Interviewer: How does the starting design sit on its target, a peptidoglycan-binding protein from Inconstantimicrobium porci?

The target sequence: MPYTKAYTESRFDPVKIANDYLNGDSKKIKQLQYILQALGYSFDKIDGICGPKTTKYIGELQKELGLNVDYKFGPHTIEKALALIKENW

The starting nanobody: QVQLVESGGGLVQAGGSLRLSCGASGTKYRFVVRGWYRQASGKQRELVASIKSYGKTDYADSVKGRFTISRDNAKNTVYLQMNSLKPEDTAVYYCKATSYIGEDRYDYWGQGTQVTVSS

A model of the two together, with the target as the first chain:
Amino acid sequence: MPYTKAYTESRFDPVKIANDYLNGDSKKIKQLQYILQALGYSFDKIDGICGPKTTKYIGELQKELGLNVDYKFGPHTIEKALALIKENW
Amino acid sequence: QVQLVESGGGLVQAGGSLRLSCGASGTKYRFVVRGWYRQASGKQRELVASIKSYGKTDYADSVKGRFTISRDNAKNTVYLQMNSLKPEDTAVYYCKATSYIGEDRYDYWGQGTQVTVSS
Repeated sequence: MPYTKAYTESRFDPVKIANDYLNGDSKKIKQLQYILQALGYSFDKIDGICGPKTTKYIGELQKELGLNVDYKFGPHTIEKALALIKENW
Repeated sequence: QVQLVESGGGLVQAGGSLRLSCGASGTKYRFVVRGWYRQASGKQRELVASIKSYGKTDYADSVKGRFTISRDNAKNTVYLQMNSLKPEDTAVYYCKATSYIGEDRYDYWGQGTQVTVSS
């Protein structure tokens, strides 16, 4: 049976999007989790795993920053998050 | 030795208003999130409203449009303005604050203040 691109693309998976963007890099994911924590997005443990909770927080933060909610925690999102932390320090 | 002290509870008629206050003392730590929870008799404690360190607020669906969380950083105090009160809002209201020291999370709770809404 031939594999079709449409079959795999019919599934929207924010957790996979966020993880793929970060390359599963535990150290970078921990840094992102600390940024979220400083803004009041609470974690029970900083574990370096971009699971459903971390992914949800990325989307919520992007919405609050006025960004497209694409779940890609890149340099632009980081810059705005750090600015927001600084403004409320 | 962080202490959170709630005030402003009491008895009020349905349709009335109350303003709860929660002062924090004994802390040199910054709170990353503060909030109000309530527990009605025989029920689980539930989130009512929260405010993040940068000012973002969140509300339980049952109180949206009627309750407003706010803060005064100079007084290290958070408030819950409760309007259009209903008998269903009767509960003990608790303030909560969260801080982090390194990776360790610390949750602080007040003693609670009773709110009773008569029909």

Designer: It has no reliably predicted pose. All structures and binding changes here are computed, not measured. Numbering runs sequentially along each chain, without an antibody scheme.

Interviewer: Does the Y54W+G102D candidate bind more tightly than the start?

Designer: Yes, it is predicted to, and it becomes the baseline. W54 in CDR2 hydrogen-bonds to the target's L39 backbone and nestles against L39, Y41, L61, E64, L84 and N88. Its large ring plausibly anchors this mostly hydrophobic patch. D102 in CDR3 makes no lasting contact, though neither edit appears alone.

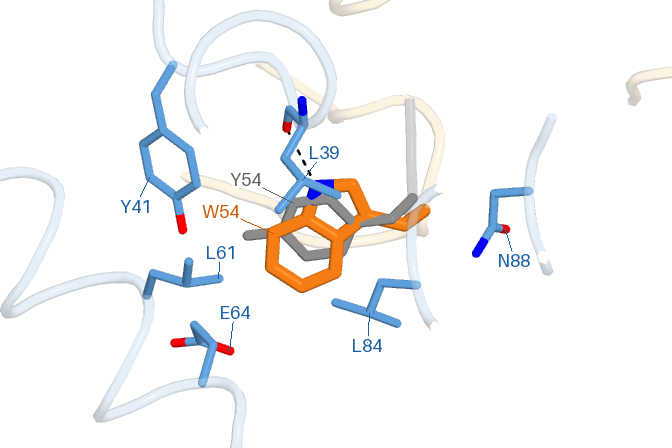
Y54W by target L39, Y41, L61, E64, L84 and N88, with the old side chain gray, the new orange and target residues blue. Dashes in these pictures mark polar contacts in a single prediction; the discussion ignores those that don't recur across predictions.

Interviewer: I only have budget for improvements. Does R30K+R105V qualify?

Designer: It doesn't; predicted binding drops sharply, with no settled pose. R30 in CDR1 had touched target W89 and hydrogen-bonded to the A38 backbone, while R105 in CDR3 had salt-bridged target D44. Either loss could matter.

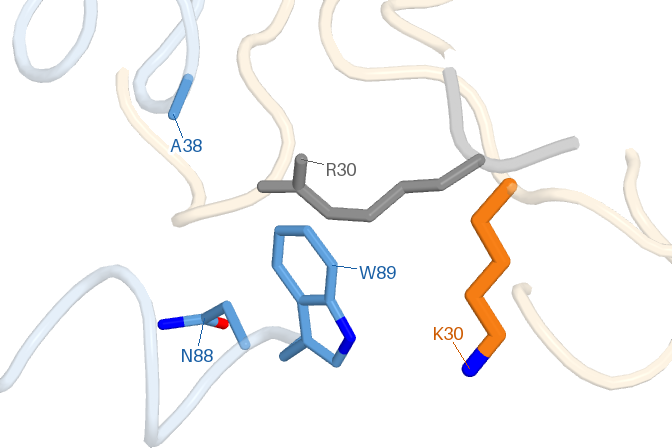
R30K, overlaid on the earlier pose, by target A38, N88 and W89.

Interviewer: Weaker or stronger with Y29S+S53N?

Designer: Neither, by prediction, so the baseline stays. Binder position 29 has no stable contact either way. N53 grazes target A38 and N88, as serine did, and now W89. Binder Y100 gains a hydrogen bond to target Q37, without evident benefit.

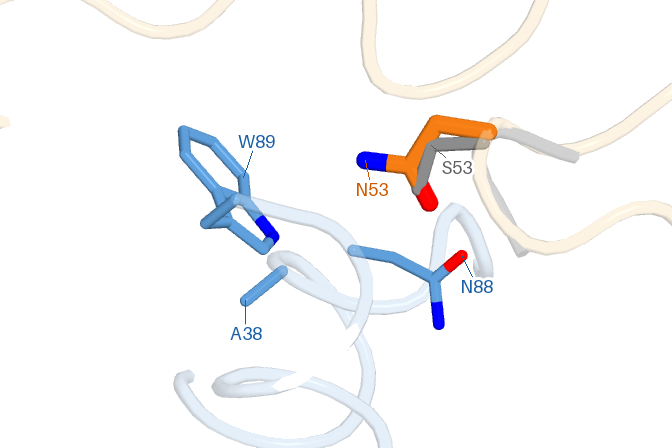
S53N beside target A38, N88 and W89.

Interviewer: Does Y29S+Y100S enhance binding?

Designer: No, it greatly reduces modelled binding and leaves the pose uncertain. Y29S seemed harmless in the previous pair, so suspicion falls on losing Y100, the CDR3 ring resting against target Q37.

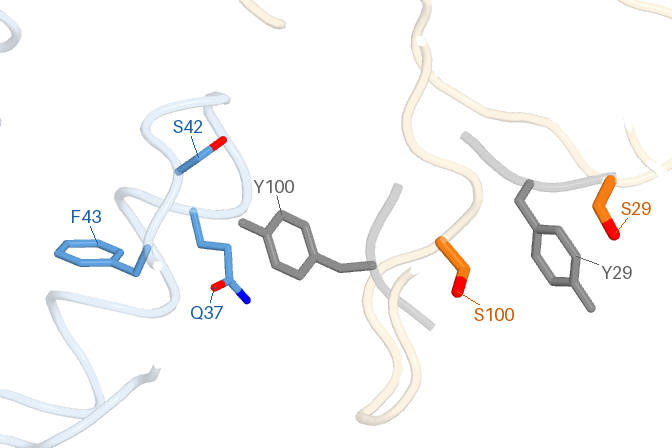
Y100S and Y29S, overlaid on the earlier pose, with target Q37, S42 and F43.

Interviewer: Would S53N+Y100N make the binder better?

Designer: Probably, yes; it is predicted to, and both edits carry forward. The pose shifts, and binder V33 meets target G40. N53 now hydrogen-bonds to the target's N88 backbone, and N100 trades ring packing for a bond to the Q37 backbone. Asparagine's short amide may suit these exposed backbone groups.

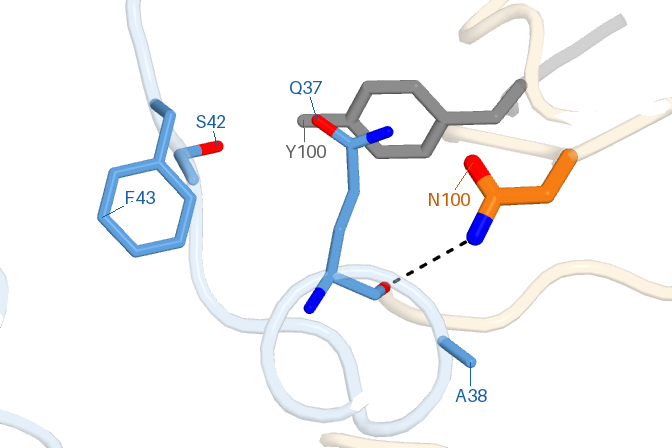
Y100N near target Q37, A38, S42 and F43.

Interviewer: Does N53M+R105K bind more tightly than the baseline?

Designer: No; predicted binding is weaker. K105 keeps arginine's contact with target Q37 and its bond to the F43 backbone. M53 lies against target N88 and W89 but gives up the hydrogen bond, which may be the cost.

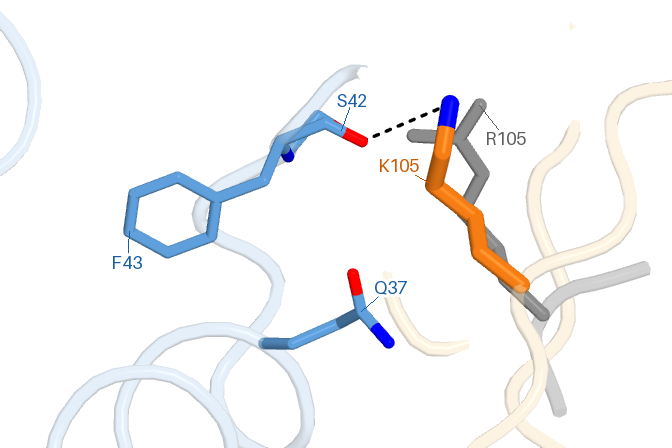
R105K near target Q37, S42 and F43.

Interviewer: Does R30L+V32M earn a place in the budget?

Designer: It doesn't; computed binding falls steeply and no clear pose emerges. In CDR1, R30 had leaned on target W89, and V32 on A38 and G40. Methionine may be too long for that close fit, but the edits can't be separated.

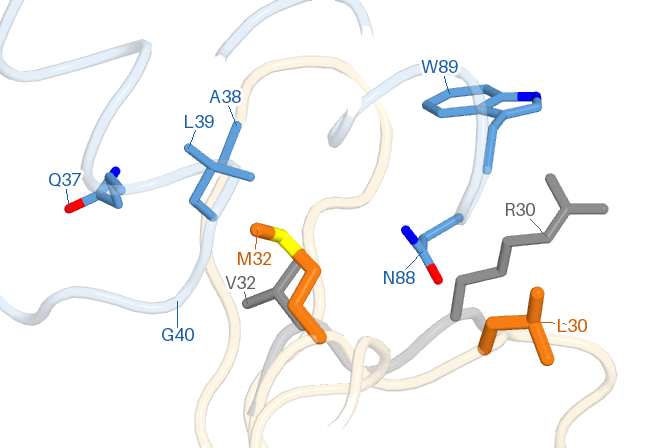
V32M and R30L, overlaid on the earlier pose, by target Q37 through G40, N88 and W89.

Interviewer: Is K52V+N100S weaker or stronger?

Designer: Much weaker in the prediction, with no dependable pose. K52 in CDR2 had lain along target G40 and Y41, and N100 had bonded to the Q37 backbone. Both replacements are shorter and may fail to reach.

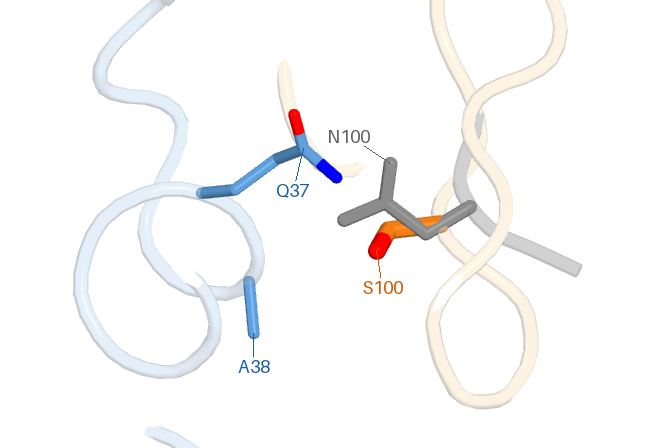
N100S near target Q37 and A38.

Interviewer: Does V33N+K56R enhance binding?

Designer: No, predicted binding is greatly reduced. N33 keeps valine's contact with target G40 and adds a backbone hydrogen bond. R56 in CDR2 salt-bridges target E60 and E64, where lysine simply touched E64. These gains don't explain the loss.

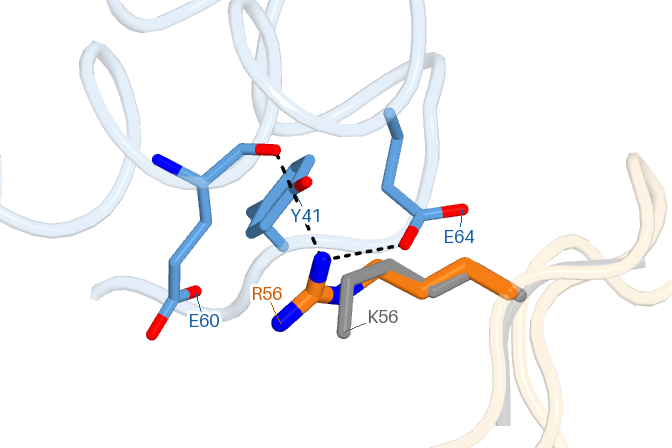
K56R with target Y41, E60 and E64.

Interviewer: Would R30H+V33I improve the binder?

Designer: Probably not; it looks far worse in the model, and the pose is unresolved. Histidine lacks the reach R30 had toward target W89, and isoleucine adds bulk where V33 met target G40. Either might unsettle CDR1.

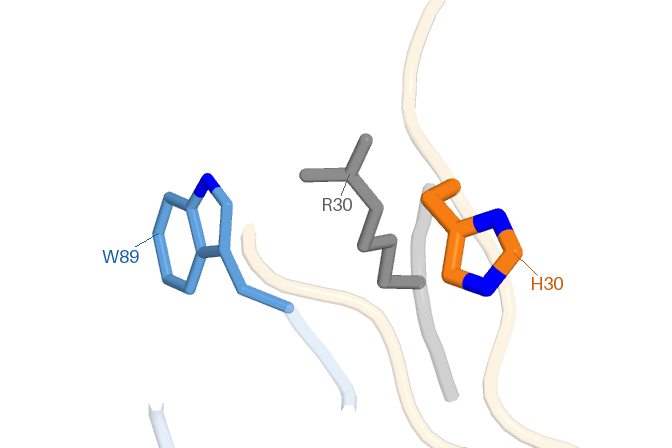
R30H, overlaid on the earlier pose, beside target W89.

Interviewer: Is binding tighter with R30F+E103W?

Designer: No; it is expected to be much weaker. F30 retains the contact with target W89 and adds N88, while W103 in CDR3 touches target Y34 as glutamate did. Two charges disappear, but the contacts offer no clear cause.

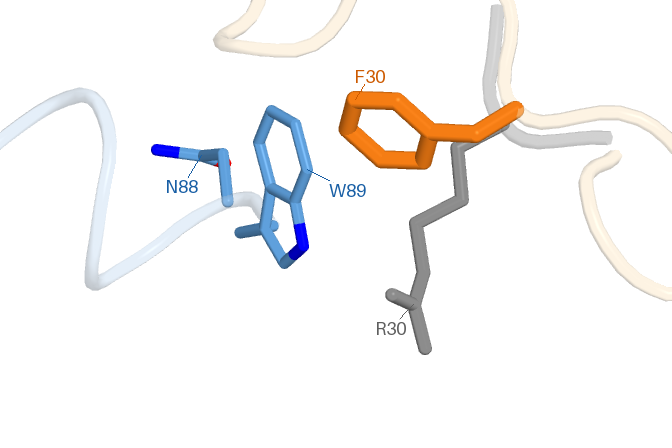
R30F beside target N88 and W89.

Interviewer: Does D104Q+R105V qualify for the budget?

Designer: It qualifies; predicted binding goes up, making this the baseline. Position 104 in CDR3 stays without steady contact. V105 still rests on target Q37 but loses the bond to the F43 backbone. Binder E103 gains a backbone hydrogen bond to Q37 as N100 loses its own, so the loop may be settling differently. R105V also appeared in a much weaker prediction, so context seems to matter.

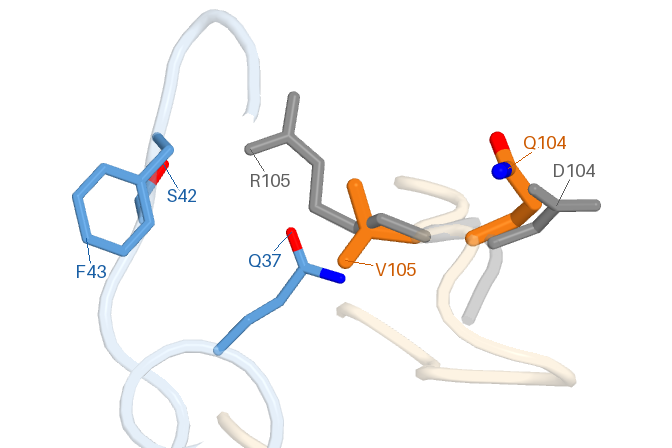
R105V and D104Q with target Q37, S42 and F43.

Interviewer: Weaker or stronger with N53Q+N100V?

Designer: Far weaker, as modelled, and in a different pose. In the baseline, N53 only brushes target N88, and N100 brushes Q37 and A38. Now Q53 meets target I85 and W89, and V100 meets I35 and I78. Valine may favor a hydrophobic patch at the expense of the overall fit.

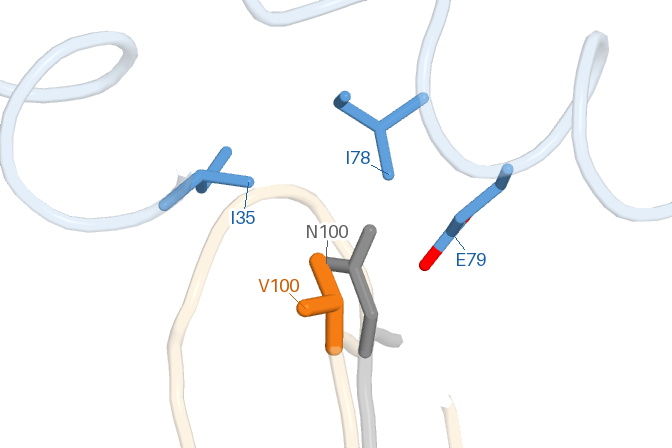
N100V by target I35, I78 and E79, with the old binder overlaid on the new pose.

Interviewer: Does N53L+E103Y enhance binding?

Designer: No, it sharply reduces predicted binding. L53 spreads over target L39, I85, N88 and W89 and bonds backbone to backbone with L39, but the pose shifts. W54 loses its own bond to L39, V32 and V33 leave target G40, and Y103 abandons target Y34 and Q37. New contacts from binder V32 and R34 apparently don't compensate.

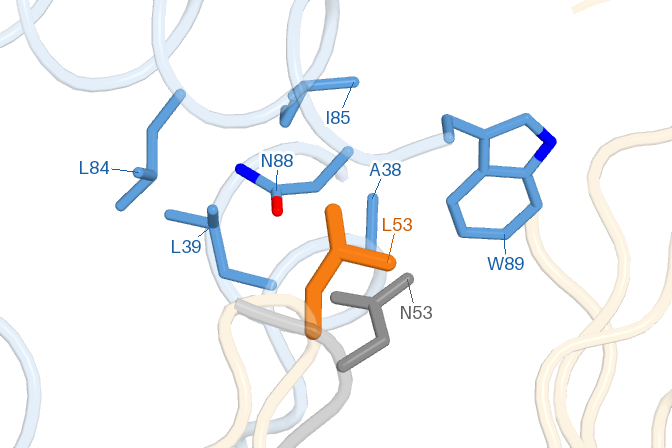
N53L among target A38, L39, L84, I85, N88 and W89.

Interviewer: Would N53R+K56R make it better?

Designer: Probably not; the prediction is far worse. R53 bonds to the target's N88 backbone and R56 again salt-bridges target E60 and E64, but W54 loses contact with target L61. Disturbing that anchor may outweigh the added polar bonds.

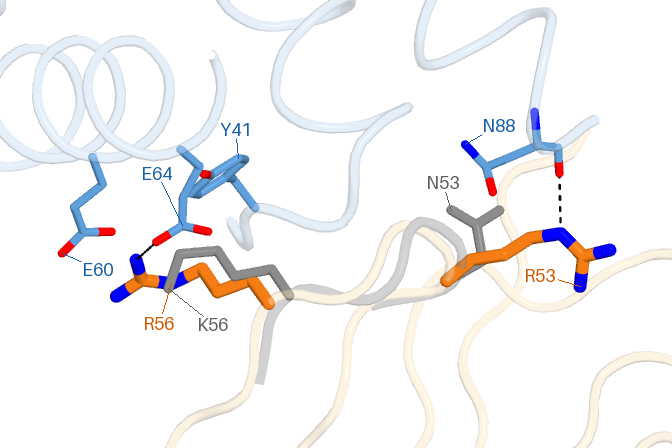
K56R and N53R with target Y41, E60, E64 and N88.

Interviewer: Does N53S+N100V bind more tightly than the baseline?

Designer: No; computed binding is much weaker, in another pose. S53 touches target L39 and bonds to its backbone, while V100 meets target Y57 and forms backbone bonds with G40 and S42. Both candidates with V100 relocate, suggesting valine suits the baseline arrangement poorly.

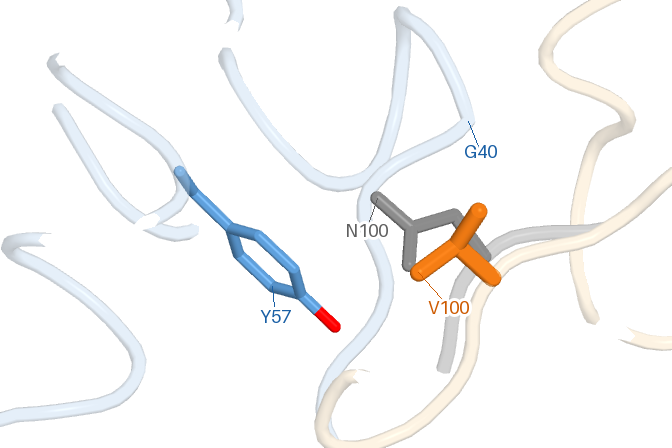
N100V by target G40 and Y57, with the old binder overlaid on the new pose.

Interviewer: Is R30K+V32L worth the budget?

Designer: It isn't; predicted binding drops heavily and the pose changes. K30 touches target A38 instead of W89, and L32 extends from target G40 to Y41. Even these conservative edits seem to upset how CDR1 fits.

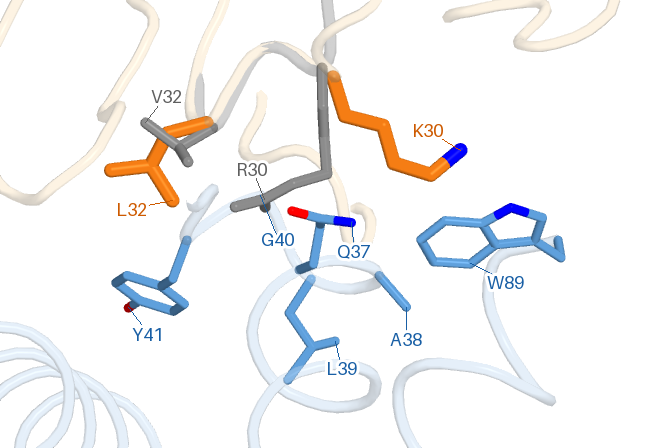
V32L and R30K by target Q37 through Y41 and W89, with the old binder overlaid on the new pose.

Interviewer: Is V33T+N100D weaker or stronger?

Designer: Much weaker by prediction, with no convincing pose. Shapes barely change, so chemistry may be responsible: threonine brings a hydroxyl to target G40, and aspartate puts a negative charge near the target's Q37 and A38 backbone.

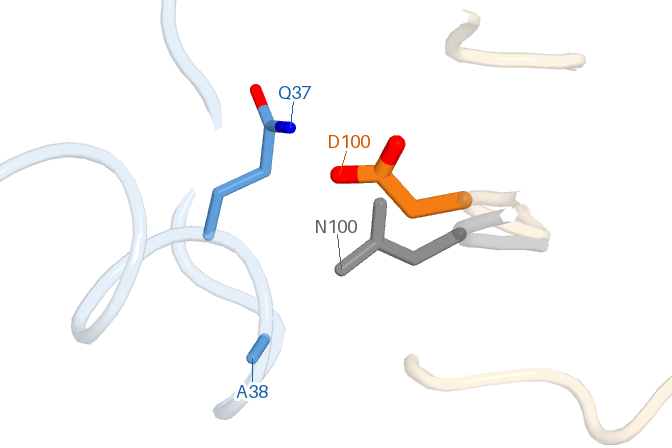
N100D, overlaid on the earlier pose, near target Q37 and A38.

Interviewer: Does R30M+N100Y enhance binding?

Designer: No, modelled binding falls greatly and the pose is undetermined. Methionine removes the positive charge beside target W89, and tyrosine restores bulk near target Q37 and A38. Earlier baselines tolerated Y100, so R30M or the altered loop could be responsible.

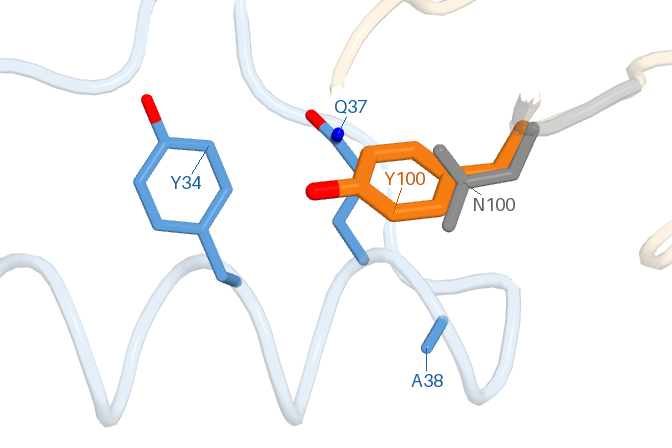
N100Y, overlaid on the earlier pose, near target Y34, Q37 and A38.

Interviewer: Which design is best overall?

Designer: The one carrying S53N+Y54W+Y100N+G102D+D104Q+R105V. Its predicted binding is far better than the start's, with moderate confidence in the interface.

Its sequence: QVQLVESGGGLVQAGGSLRLSCGASGTKYRFVVRGWYRQASGKQRELVASIKNWGKTDYADSVKGRFTISRDNAKNTVYLQMNSLKPEDTAVYYCKATSNIDEQVYDYWGQGTQVTVSS

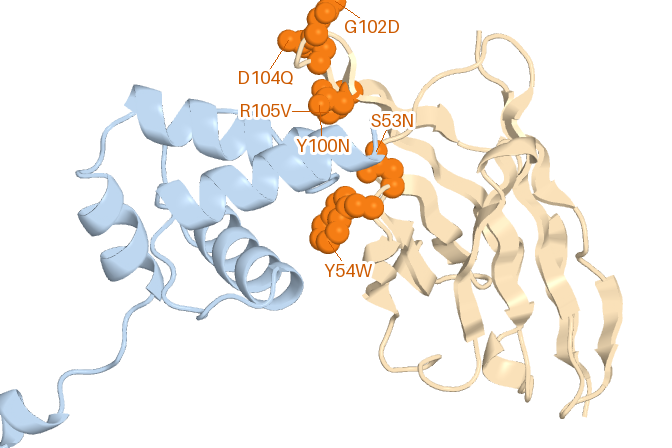
The final complex, with the target pale blue, the binder pale orange and changed side chains as orange spheres.

Interviewer: What does this target want from a binder?

Designer: The predictions favor a large aromatic, W54, in the patch around target L39, Y41, L61 and L84, hydrogen-bonded to the L39 backbone. Around it, they favor R30 against target W89, small hydrophobic V32 and V33 over G40, and the long chains of K52 along G40 and Y41 and K56 against E64. In CDR3, E103 meets target Y34 and Q37, and compact V105 rests on Q37. Neutral, polar asparagine is favored at binder positions 53 and 100, although both end up making only light contact.

They discourage replacing R30, enlarging V32, making V33 larger or polar, putting aromatics at 103, and adding contacts that disturb W54. Even the extra salt bridges from R56 come with weaker predicted binding. Because every edit comes paired, these preferences for individual positions remain inferences.